Side-chain replacements in a nanobody against a cupin domain-containing protein

The target was a cupin domain-containing protein from Pseudomonadota.

Target sequence: MQVVKLSYPAPPDRLETLISLTKSSNLRHELGTAFLQKGTRMPDDGKSTHSRHEVSVILEGKLSTTAGGITTILEAGDIVSIPAGEPQFSLVLEDTRLIYVFFDD

Starting nanobody, numbered sequentially like the target: QVQLQESGGGLVQPGGSLRLSCAASGFTIRNLELRWYRQAPGEEREFVAFITSGSGRTNYADSVKGRFTISRDNGKNTLYLQMNSLKPEDTAVYFCVADGWGFGESWGQGTQVTVSS

Computed backbone of the complex, before any changes:
Amino acid sequence: MQVVKLSYPAPPDRLETLISLTKSSNLRHELGTAFLQKGTRMPDDGKSTHSRHEVSVILEGKLSTTAGGITTILEAGDIVSIPAGEPQFSLVLEDTRLIYVFFDD
Amino acid sequence: QVQLQESGGGLVQPGGSLRLSCAASGFTIRNLELRWYRQAPGEEREFVAFITSGSGRTNYADSVKGRFTISRDNGKNTLYLQMNSLKPEDTAVYFCVADGWGFGESWGQGTQVTVSS
């Protein structure tokens, strides 16, 4: 059993890995946090794409996320699932704190 | 512009050692997970090792465990792979990868490692 206290990165850092797990020699799962200041675009330019499936939980704040050609406003309490390989970007509308999980299928 | 550039590859005899470097430019690696992959001709890319941000936790493919060491120097914005006790089976192009939420996944161009007697 591993216990980790929830914590967030301090600006200008945006991300903090809290748990990194290996399911096999080549499979990895990651849980981390983000703190994103209002006005931030993620990524700074273009779109981001990940090779792992993403599940993110918005704990505080508000951001506009575009993924798979669909734009959605995400607020505290929202949970988002984004398939591996799907390009995305986000515009941070209010200071936002989230937990993200990346996992291999 | 975000870029990763590998160096340190080359020809080495079995049992020898090499140290690969991966320099990042256009972004800071401090908060990113960093990985090494390799690909031999006609084969799929194979995971080699990763190192997390923060605590710097590492993991290795079974085929390289105990022989290879991944490390990072956030001050130099550089990822390393120390390869010891090299075998002909380690012959491949080695790629570094940086990955992070909202940042994406960026790959280097690769550096050739050849282990031959």
């Amino acid at each position: 059993m591993q216990v980790v206290k929830l914590s967030y990165p301090a600006p200008p850092d945006r991300l903090e890995t809290l748990i990194s797990l290996t399911k096999s020699s080549n499979l990895r799962h990651e849980l981390g946090t983000a703190f994103l200041q209002k006005g931030t675009r993620m990524p700074d330019d273009g779109k981001s794409t990940h090779s792992r499936h993403e599940v993110s939980v918005i704990l505080e704040g508000k951001l506009s996320t575009t993924a798979g050609g669909i734009t959605t406003i995400l607020e505290a309490g929202d949970i988002v699932s984004i398939p591996a390989g799907e390009p995305q970007f986000s515009l941070v509308l209010e200071d936002t704190r989230l937990i993200y999980v990346f996992f291999d299928d | 512009q975000v870029q990763l550039q590998e160096s340190g590859g080359g020809l080495v005899q079995p049992g020898g050692s090499l140290r690969l470097s991966c320099a990042a430019s256009g972004f800071t690696i401090r908060n990113l997970e960093l990985r090494w992959y390799r690909q031999a001709p006609g084969e799929e890319r194979e995971f080699v090792a990763f190192i997390t941000s923060g605590s710097g936790r590492t993991n290795y493919a079974d085929s390289v465990k105990g022989r290879f060491t991944i490390s990072r120097d956030n001050g130099k914005n550089t990822l390393y792979l120390q390869m010891n006790s090299l075998k002909p089976e380690d012959t491949a192009v080695y790629f570094c990868v940086a990955d992070g939420w909202g940042f994406g996944e960026s790959w280097g161009q690769g550096t050739q490692v050849t282990v031959s007697s």

All structures and effects described here are model predictions, and none was tested experimentally.

1. Engineered into the starting design, which served as the first baseline, Ser53 to Ile in CDR2 was predicted to preserve binding. Serine had hydrogen-bonded to target Thr17, whereas isoleucine lay against target Leu15. The nonpolar contact may have offset the lost bond. The baseline kept Ser53.

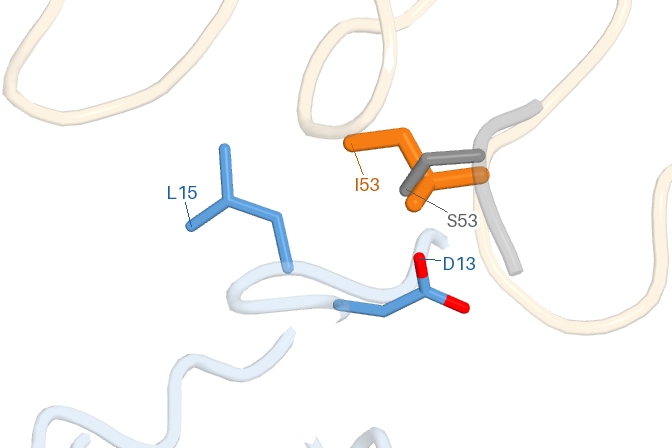
Ser53 to Ile near target Asp13 and Leu15, with the old binder laid onto the new pose, the old side chain gray, the new one orange and target residues blue. Each close-up shows one of several predicted models, with close polar atoms joined by dashes; the description keeps to bonds found in a majority of the models.

2. The modelled interface after Glu105 to Pro in CDR3 was plausibly less stable. Glutamate had formed a backbone-to-backbone hydrogen bond with target Thr49 and a hydrogen bond to target Ser51. The variant could not be placed reliably, but proline lacks both a backbone NH and a polar side chain, which may explain the decline. Glu105 was retained.

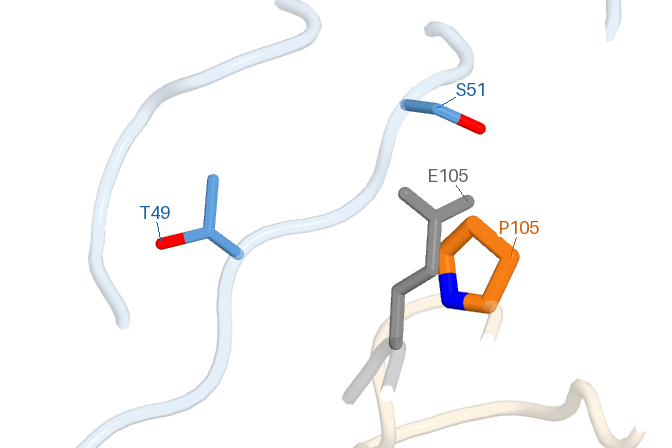
Glu105 to Pro beside target Thr49 and Ser51.

3. With Gly100 to Ala, Phe103 to Arg and Gly104 to Arg introduced, predicted affinity fell sharply. These CDR3 residues had only grazed the target, around its Leu15 and Ser48 to His50. The variant's pose was uncertain and it was dropped. Losing both glycines may have restricted the loop, although no replacement was isolated.

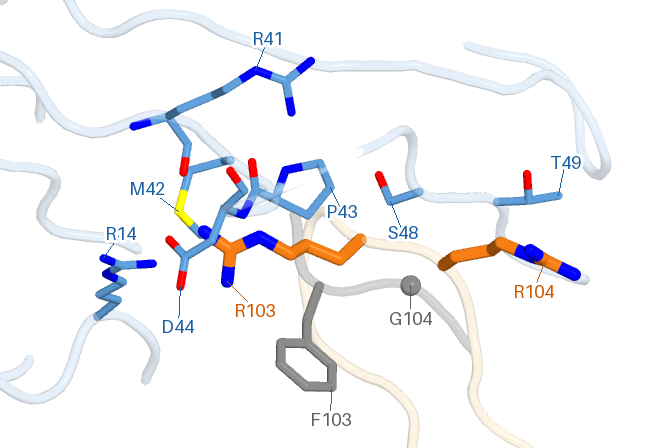
Phe103 to Arg and Gly104 to Arg near target Arg14, Met42, Ser48 and Thr49, with the variant laid onto the earlier design's pose.

4. Together, Arg35 to Lys in CDR1 and Ser53 to Leu were predicted to loosen binding. Arg35 had rested against target Arg28, close to the like charges of that residue and target Arg52, and Ser53 had bonded to target Thr17. Lysine kept the positive charge while leucine removed the hydroxyl. Without a dependable pose, the cause remained unclear. Neither was kept.

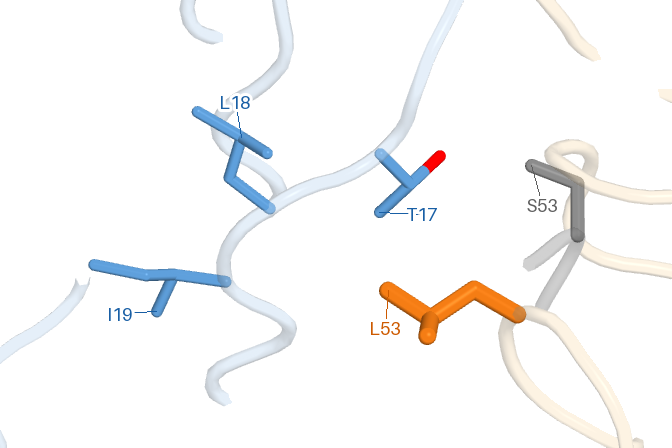
Ser53 to Leu near target Thr17, Leu18 and Ile19.

5. After Glu33 to Asp, Trp101 to Phe and Glu105 to Pro, the modelled interface was plausibly far less stable. Glu33 in CDR1 had formed salt bridges with target Arg28 and Arg52. Trp101 in CDR3 had filled a pocket of target Leu15, Leu36, Met42, Leu98, Tyr100 and Phe102, hydrogen-bonding to target Glu54 and Ser56. No trustworthy pose emerged. Aspartate's shorter reach and phenylalanine's lack of a ring NH may have added to the cost of proline seen in variant 2. The baseline stood.

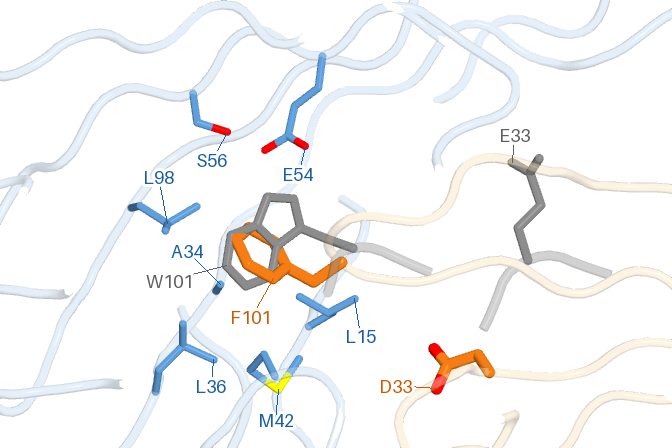
Trp101 to Phe and Glu33 to Asp, with target Leu15, Leu36, Met42, Glu54, Ser56 and Leu98.

6. With Phe103 to Tyr introduced, predicted affinity rose. Phenylalanine had merely brushed target Ser48. Tyrosine hydrogen-bonded to target Arg14 and lay against target Leu15 and Met42, while binder Glu105 gained a bond to the backbone of target Ser51. The added hydroxyl probably anchored the ring against this nonpolar surface. This variant became the baseline.

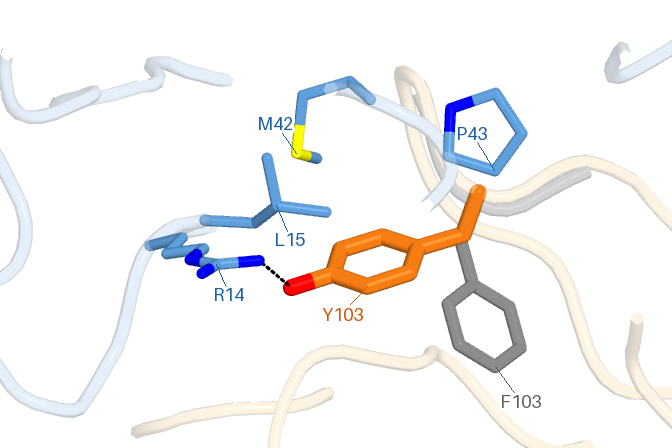
Phe103 to Tyr among target Arg14, Leu15, Met42 and Pro43.

7. Engineered into that baseline, Trp101 to Phe, Tyr103 to Phe and Gly104 to Asp were predicted to loosen binding greatly. The aromatic replacements removed the groups able to bond to target Glu54, Ser56 and Arg14, and aspartate put a charge where glycine had skimmed target Ser48 to His50. Any of these could have contributed, and the variant's placement was unresolved. It was discarded.

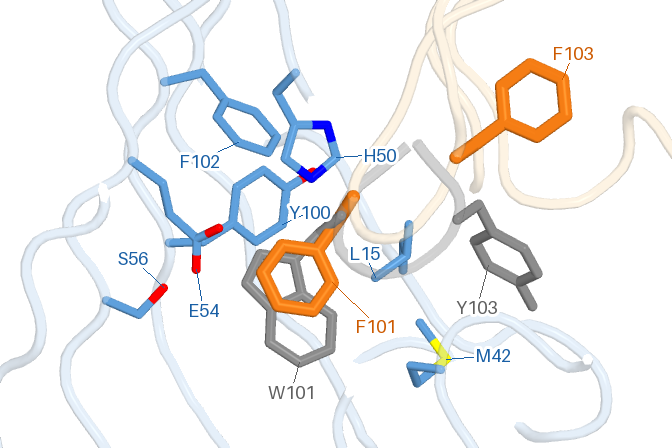
Trp101 to Phe and Tyr103 to Phe, with target Leu15, Met42, Glu54, Ser56, Tyr100 and Phe102.

8. The modelled interface after Phe50 to Glu and Asp99 to Glu was plausibly more stable. In CDR2, Phe50 had leaned on target Ser20, whereas Glu50 hydrogen-bonded to target Ser20 and Thr22, hydroxyl-bearing residues suited to a carboxylate. In CDR3, Glu99 kept aspartate's hydrogen bond to target His50 and salt bridge with target Arg52, and its longer chain also rested against that histidine. Both replacements entered the baseline, their separate contributions unknown.

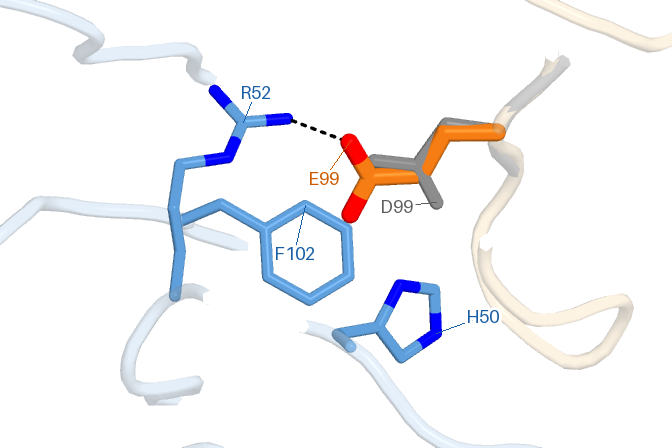
Asp99 to Glu beside target His50, Arg52 and Phe102.

9. With Glu50 to Asp and Gly102 to Asn introduced, predicted affinity fell steeply. The shorter Asp50 reached target Ser20 but no longer Thr22. Glycine in CDR3 had made little contact, whereas Asn102 hydrogen-bonded to target Ser48, His50, Ser90 and the Met42 backbone. However, binder Glu99 lost its hold on target His50, and binder Glu105 its bond to the target Ser51 backbone. The asparagine may have displaced the loop. Neither replacement was adopted.

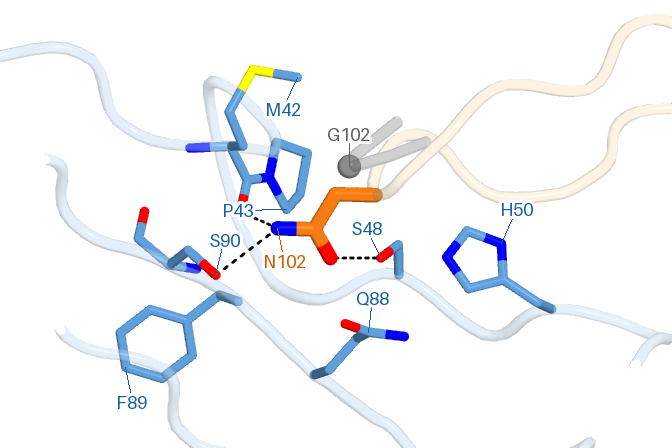
Gly102 to Asn among target Met42, Ser48, His50, Gln88 and Ser90.

10. Ser53 to Gly combined with Tyr103 to Phe was predicted to loosen binding. Ser53 made only marginal contact in this baseline, as did its replacement. Phe103 gave up tyrosine's bond to target Arg14 and its packing with target Leu15 and Met42. Binder Asn31 also traded target Arg14 for Asp13. Variant 6 suggested that the missing tyrosine hydroxyl explained at least part of the decline. The baseline was unchanged.

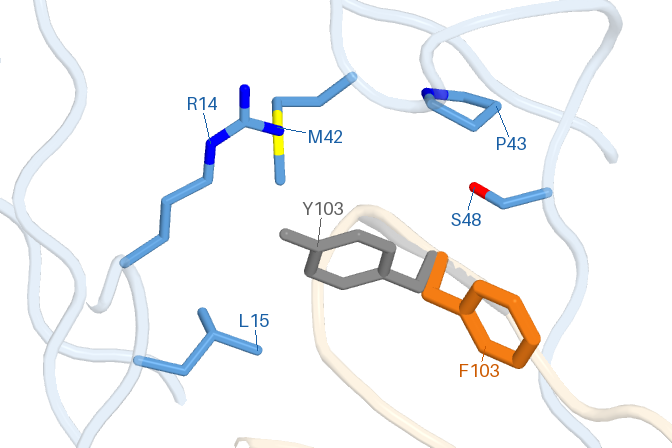
Tyr103 to Phe near target Arg14, Leu15, Met42 and Ser48.

11. After Trp101 to Leu, the modelled interface was plausibly less stable. Leucine still met target Leu15, Tyr100 and Phe102, but no longer reached Leu36, Met42 or Leu98, and could not hydrogen-bond to Glu54 or Ser56. This single replacement suggested that the pocket favored tryptophan's size, its ring NH, or both. Trp101 stayed.

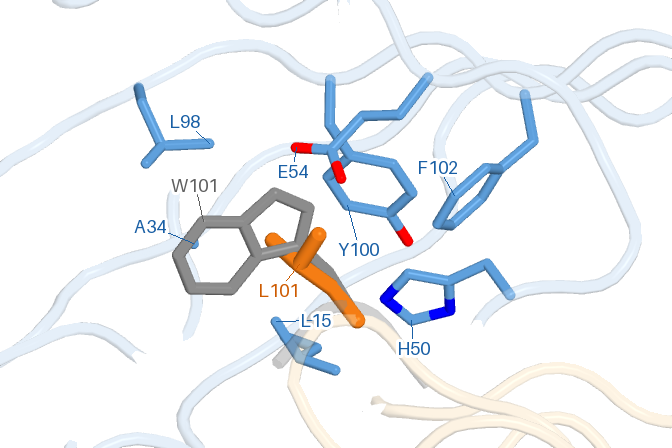
Trp101 to Leu among target Leu15, Glu54, Leu98, Tyr100 and Phe102.

12. With Glu99, Gly104 and Glu105 each replaced by Tyr, predicted affinity fell markedly. The glutamates had engaged the target loop from Thr49 to Arg52, and the glycine had lain lightly alongside it. Tyrosine cannot preserve the salt bridge to target Arg52, and the rings may have crowded the loop, although the pose was too uncertain to confirm this. None was carried forward.

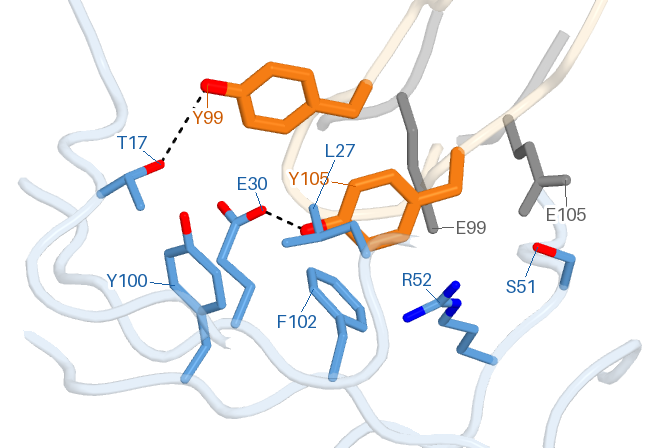
Glu99 to Tyr and Glu105 to Tyr, with target Glu30, Ser51, Arg52 and Phe102.

13. Engineered into the baseline, Asn31 to Pro in CDR1 was predicted to preserve binding. Asparagine had bonded to the backbone of target Arg14 and rested against that residue and Leu15, whereas proline only grazed Leu15. Binder Tyr103 gained packing with target Arg14, perhaps in compensation. The baseline kept Asn31.

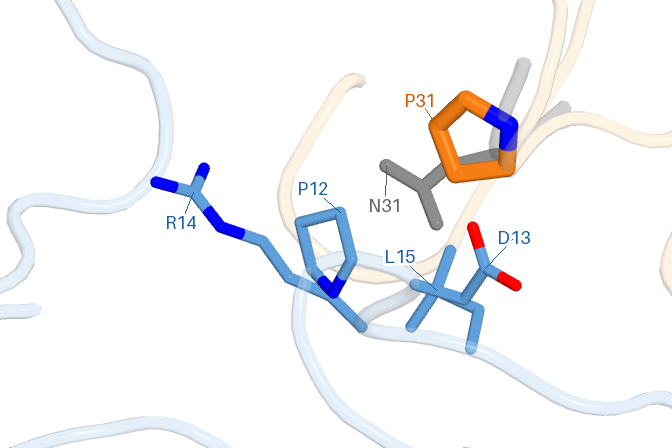
Asn31 to Pro beside target Pro12, Asp13, Arg14 and Leu15.

14. The modelled interface after Arg30 to Tyr and Ser53 to Gln was plausibly as stable as before. In CDR1, Tyr30 replaced the salt bridge to target Asp13 with a hydrogen bond and packing. Gln53 extended further than serine, lying along target Leu15 and Glu16 and bonding to Thr17. The binder framework also gained contacts with target Ser25 and Asn26. These gains may have balanced the lost charge pair. The variant was not adopted.

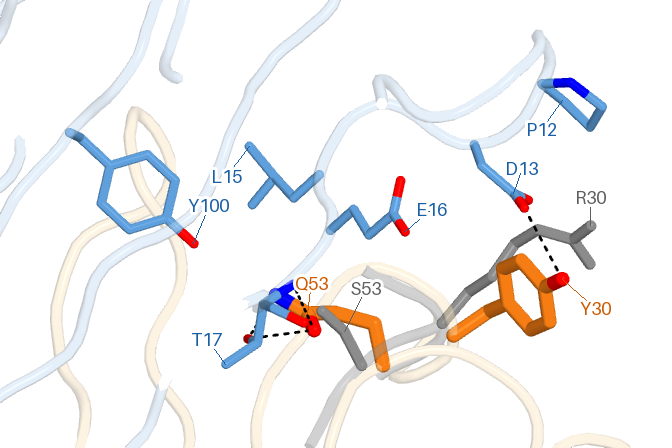
Ser53 to Gln and Arg30 to Tyr, with target Asp13, Leu15, Glu16 and Thr17.

15. With Thr28 to Ser, Glu33 to Thr and Ser53 to Ala introduced, predicted affinity rose. Binder position 28 in CDR1 had no lasting target contact before or after. Glu33 had by now been bonding to target Thr17 while pressed against the like-charged target Glu30. Thr33 kept the bond without the charge, and binder Arg35 gained a salt bridge with that target glutamate, although binder Glu99 now lay near it. Ala53 improved on serine's marginal contact, nestling against target Leu15 and pairing backbones with Thr17. Relieved repulsion and a closer CDR2 fit were both possible causes. All three replacements joined the baseline.

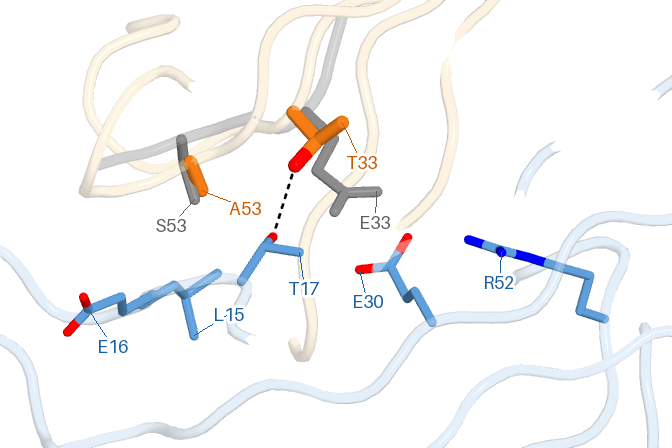
Glu33 to Thr and Ser53 to Ala, with target Leu15, Thr17, Glu30 and Arg52.

16. Together, Ala53 to Asn, Gly54 to Val and Gly100 to Thr were predicted to loosen binding substantially. Asn53 bonded to the backbone of target Leu15 and Thr17, but lost alanine's packing and backbone pairing. Where the glycines had made slight contact, Val54 met target Glu16 and Thr100 met target Leu15. Binder Glu99 gained a salt bridge with target Arg28 but lost its bond to His50. The added bulk may have shifted both binder loops. The variant was set aside.

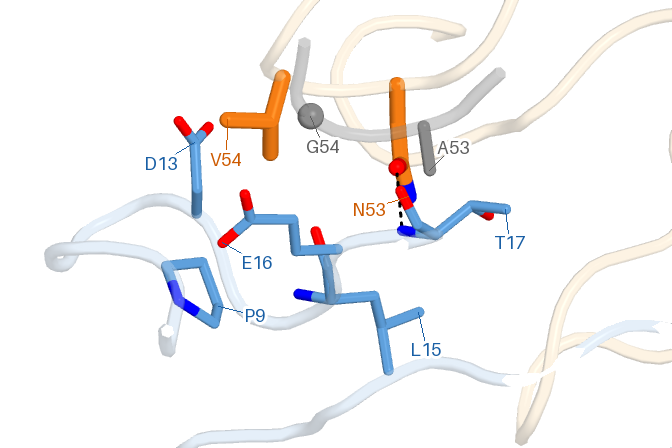
Ala53 to Asn and Gly54 to Val near target Leu15, Glu16 and Thr17.

17. After Gly100 to Tyr, the modelled interface was plausibly much less stable. The ring lay against target Leu15, which glycine had only skimmed. Elsewhere, binder Arg35 lost its salt bridge with target Glu30 and approached the like-charged target Arg28, and binder Arg45 lost its backbone bond to target Ser25. The position appeared to need glycine's small size or flexibility, consistent with variants 3 and 16. Gly100 remained.

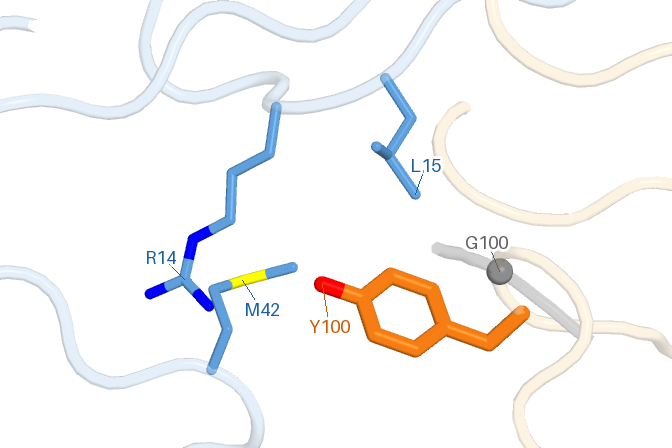
Gly100 to Tyr near target Arg14, Leu15 and Met42.

18. With Arg30 to Asn, Gly102 to Tyr and Gly104 to Pro introduced, predicted affinity fell sharply. Asn30 gave up the salt bridge to target Asp13. Unlike glycine, Tyr102 made broad contact, resting against target Met42, Ser48 and His50 and bonding to Gln88 and Ser90. Pro104 remained peripheral, while the binder framework lost contacts with target Ser24 and Ser25. As in variant 9, filling position 102 did not rescue the combination, possibly because it distorted CDR3. The baseline stood.

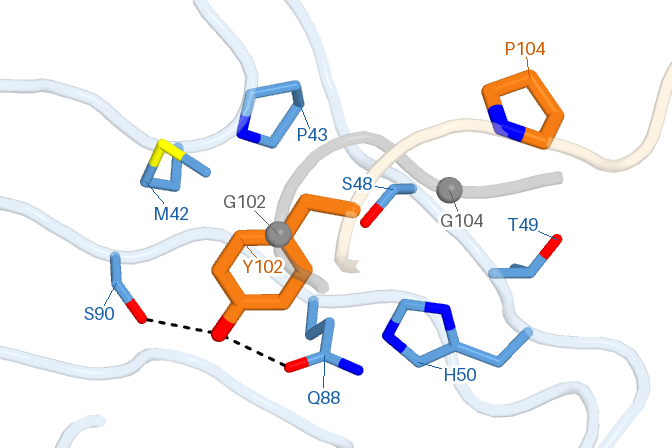
Gly102 to Tyr and Gly104 to Pro, with target Met42, Ser48, Thr49, His50, Gln88 and Ser90.

19. Engineered into the baseline, Asn31 to Val and Gly104 to Ala were predicted to loosen binding. Valine lost asparagine's contacts with target Arg14, and alanine, like glycine, scarcely met the target. Binder Glu99 lost its bond and packing with target His50. Because proline had been tolerated at position 31, a CDR3 shift caused by Ala104 was a reasonable but unproven explanation. Neither replacement was kept.

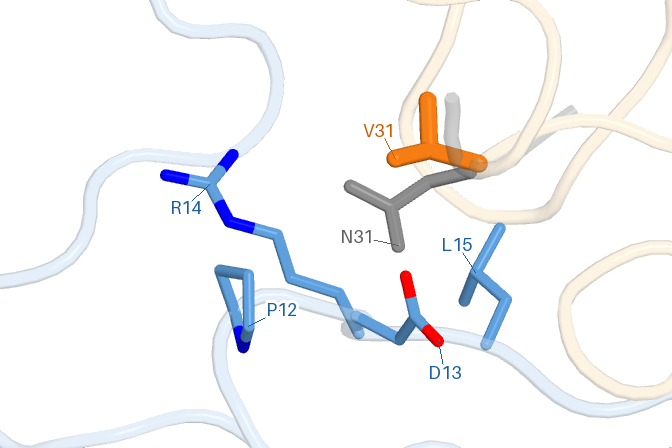
Asn31 to Val beside target Pro12, Asp13, Arg14 and Leu15.

The best design overall was variant 15, carrying Thr28 to Ser, Glu33 to Thr, Phe50 to Glu, Ser53 to Ala, Asp99 to Glu and Phe103 to Tyr. It was predicted to bind far better than the starting nanobody, and its interface was modelled with confidence.

Final sequence: QVQLQESGGGLVQPGGSLRLSCAASGFSIRNLTLRWYRQAPGEEREFVAEITAGSGRTNYADSVKGRFTISRDNGKNTLYLQMNSLKPEDTAVYFCVAEGWGYGESWGQGTQVTVSS

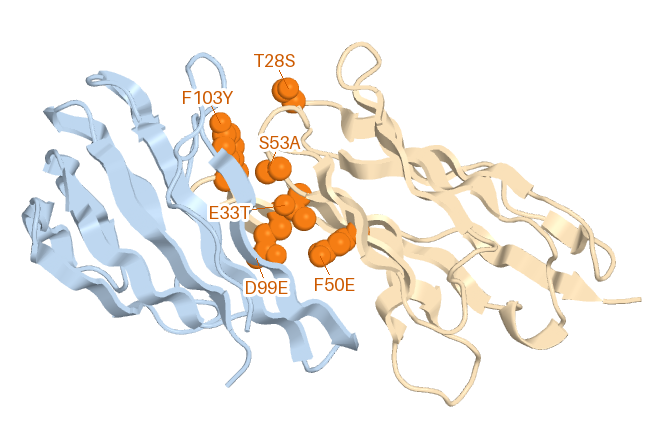
The final complex, with the target pale blue, the binder pale orange and side chains that differ from the start shown as orange spheres.

For this target, the predictions favored an interface centered on CDR3. Binder position 101 called for tryptophan, a large ring able to fill the nonpolar pocket and bond to target Glu54 and Ser56. Position 103 called for tyrosine, pairing target Arg14 while covering Leu15 and Met42. Glutamates at binder positions 99 and 105 held the target loop from Thr49 to Arg52.

Outside CDR3, the favored combinations placed binder Glu50 at target Ser20 and Thr22, a neutral Thr33 and small Ala53 at target Thr17, and Arg35 opposite target Glu30. Binder positions 30, 31 and 53 tolerated some alternatives. The predictions argued against leucine at binder position 101, proline at 105 and bulk at 100. Every variant that replaced binder Gly100, Gly102 or Gly104 had lower predicted affinity, even when it added contacts, although only Gly100 was changed on its own.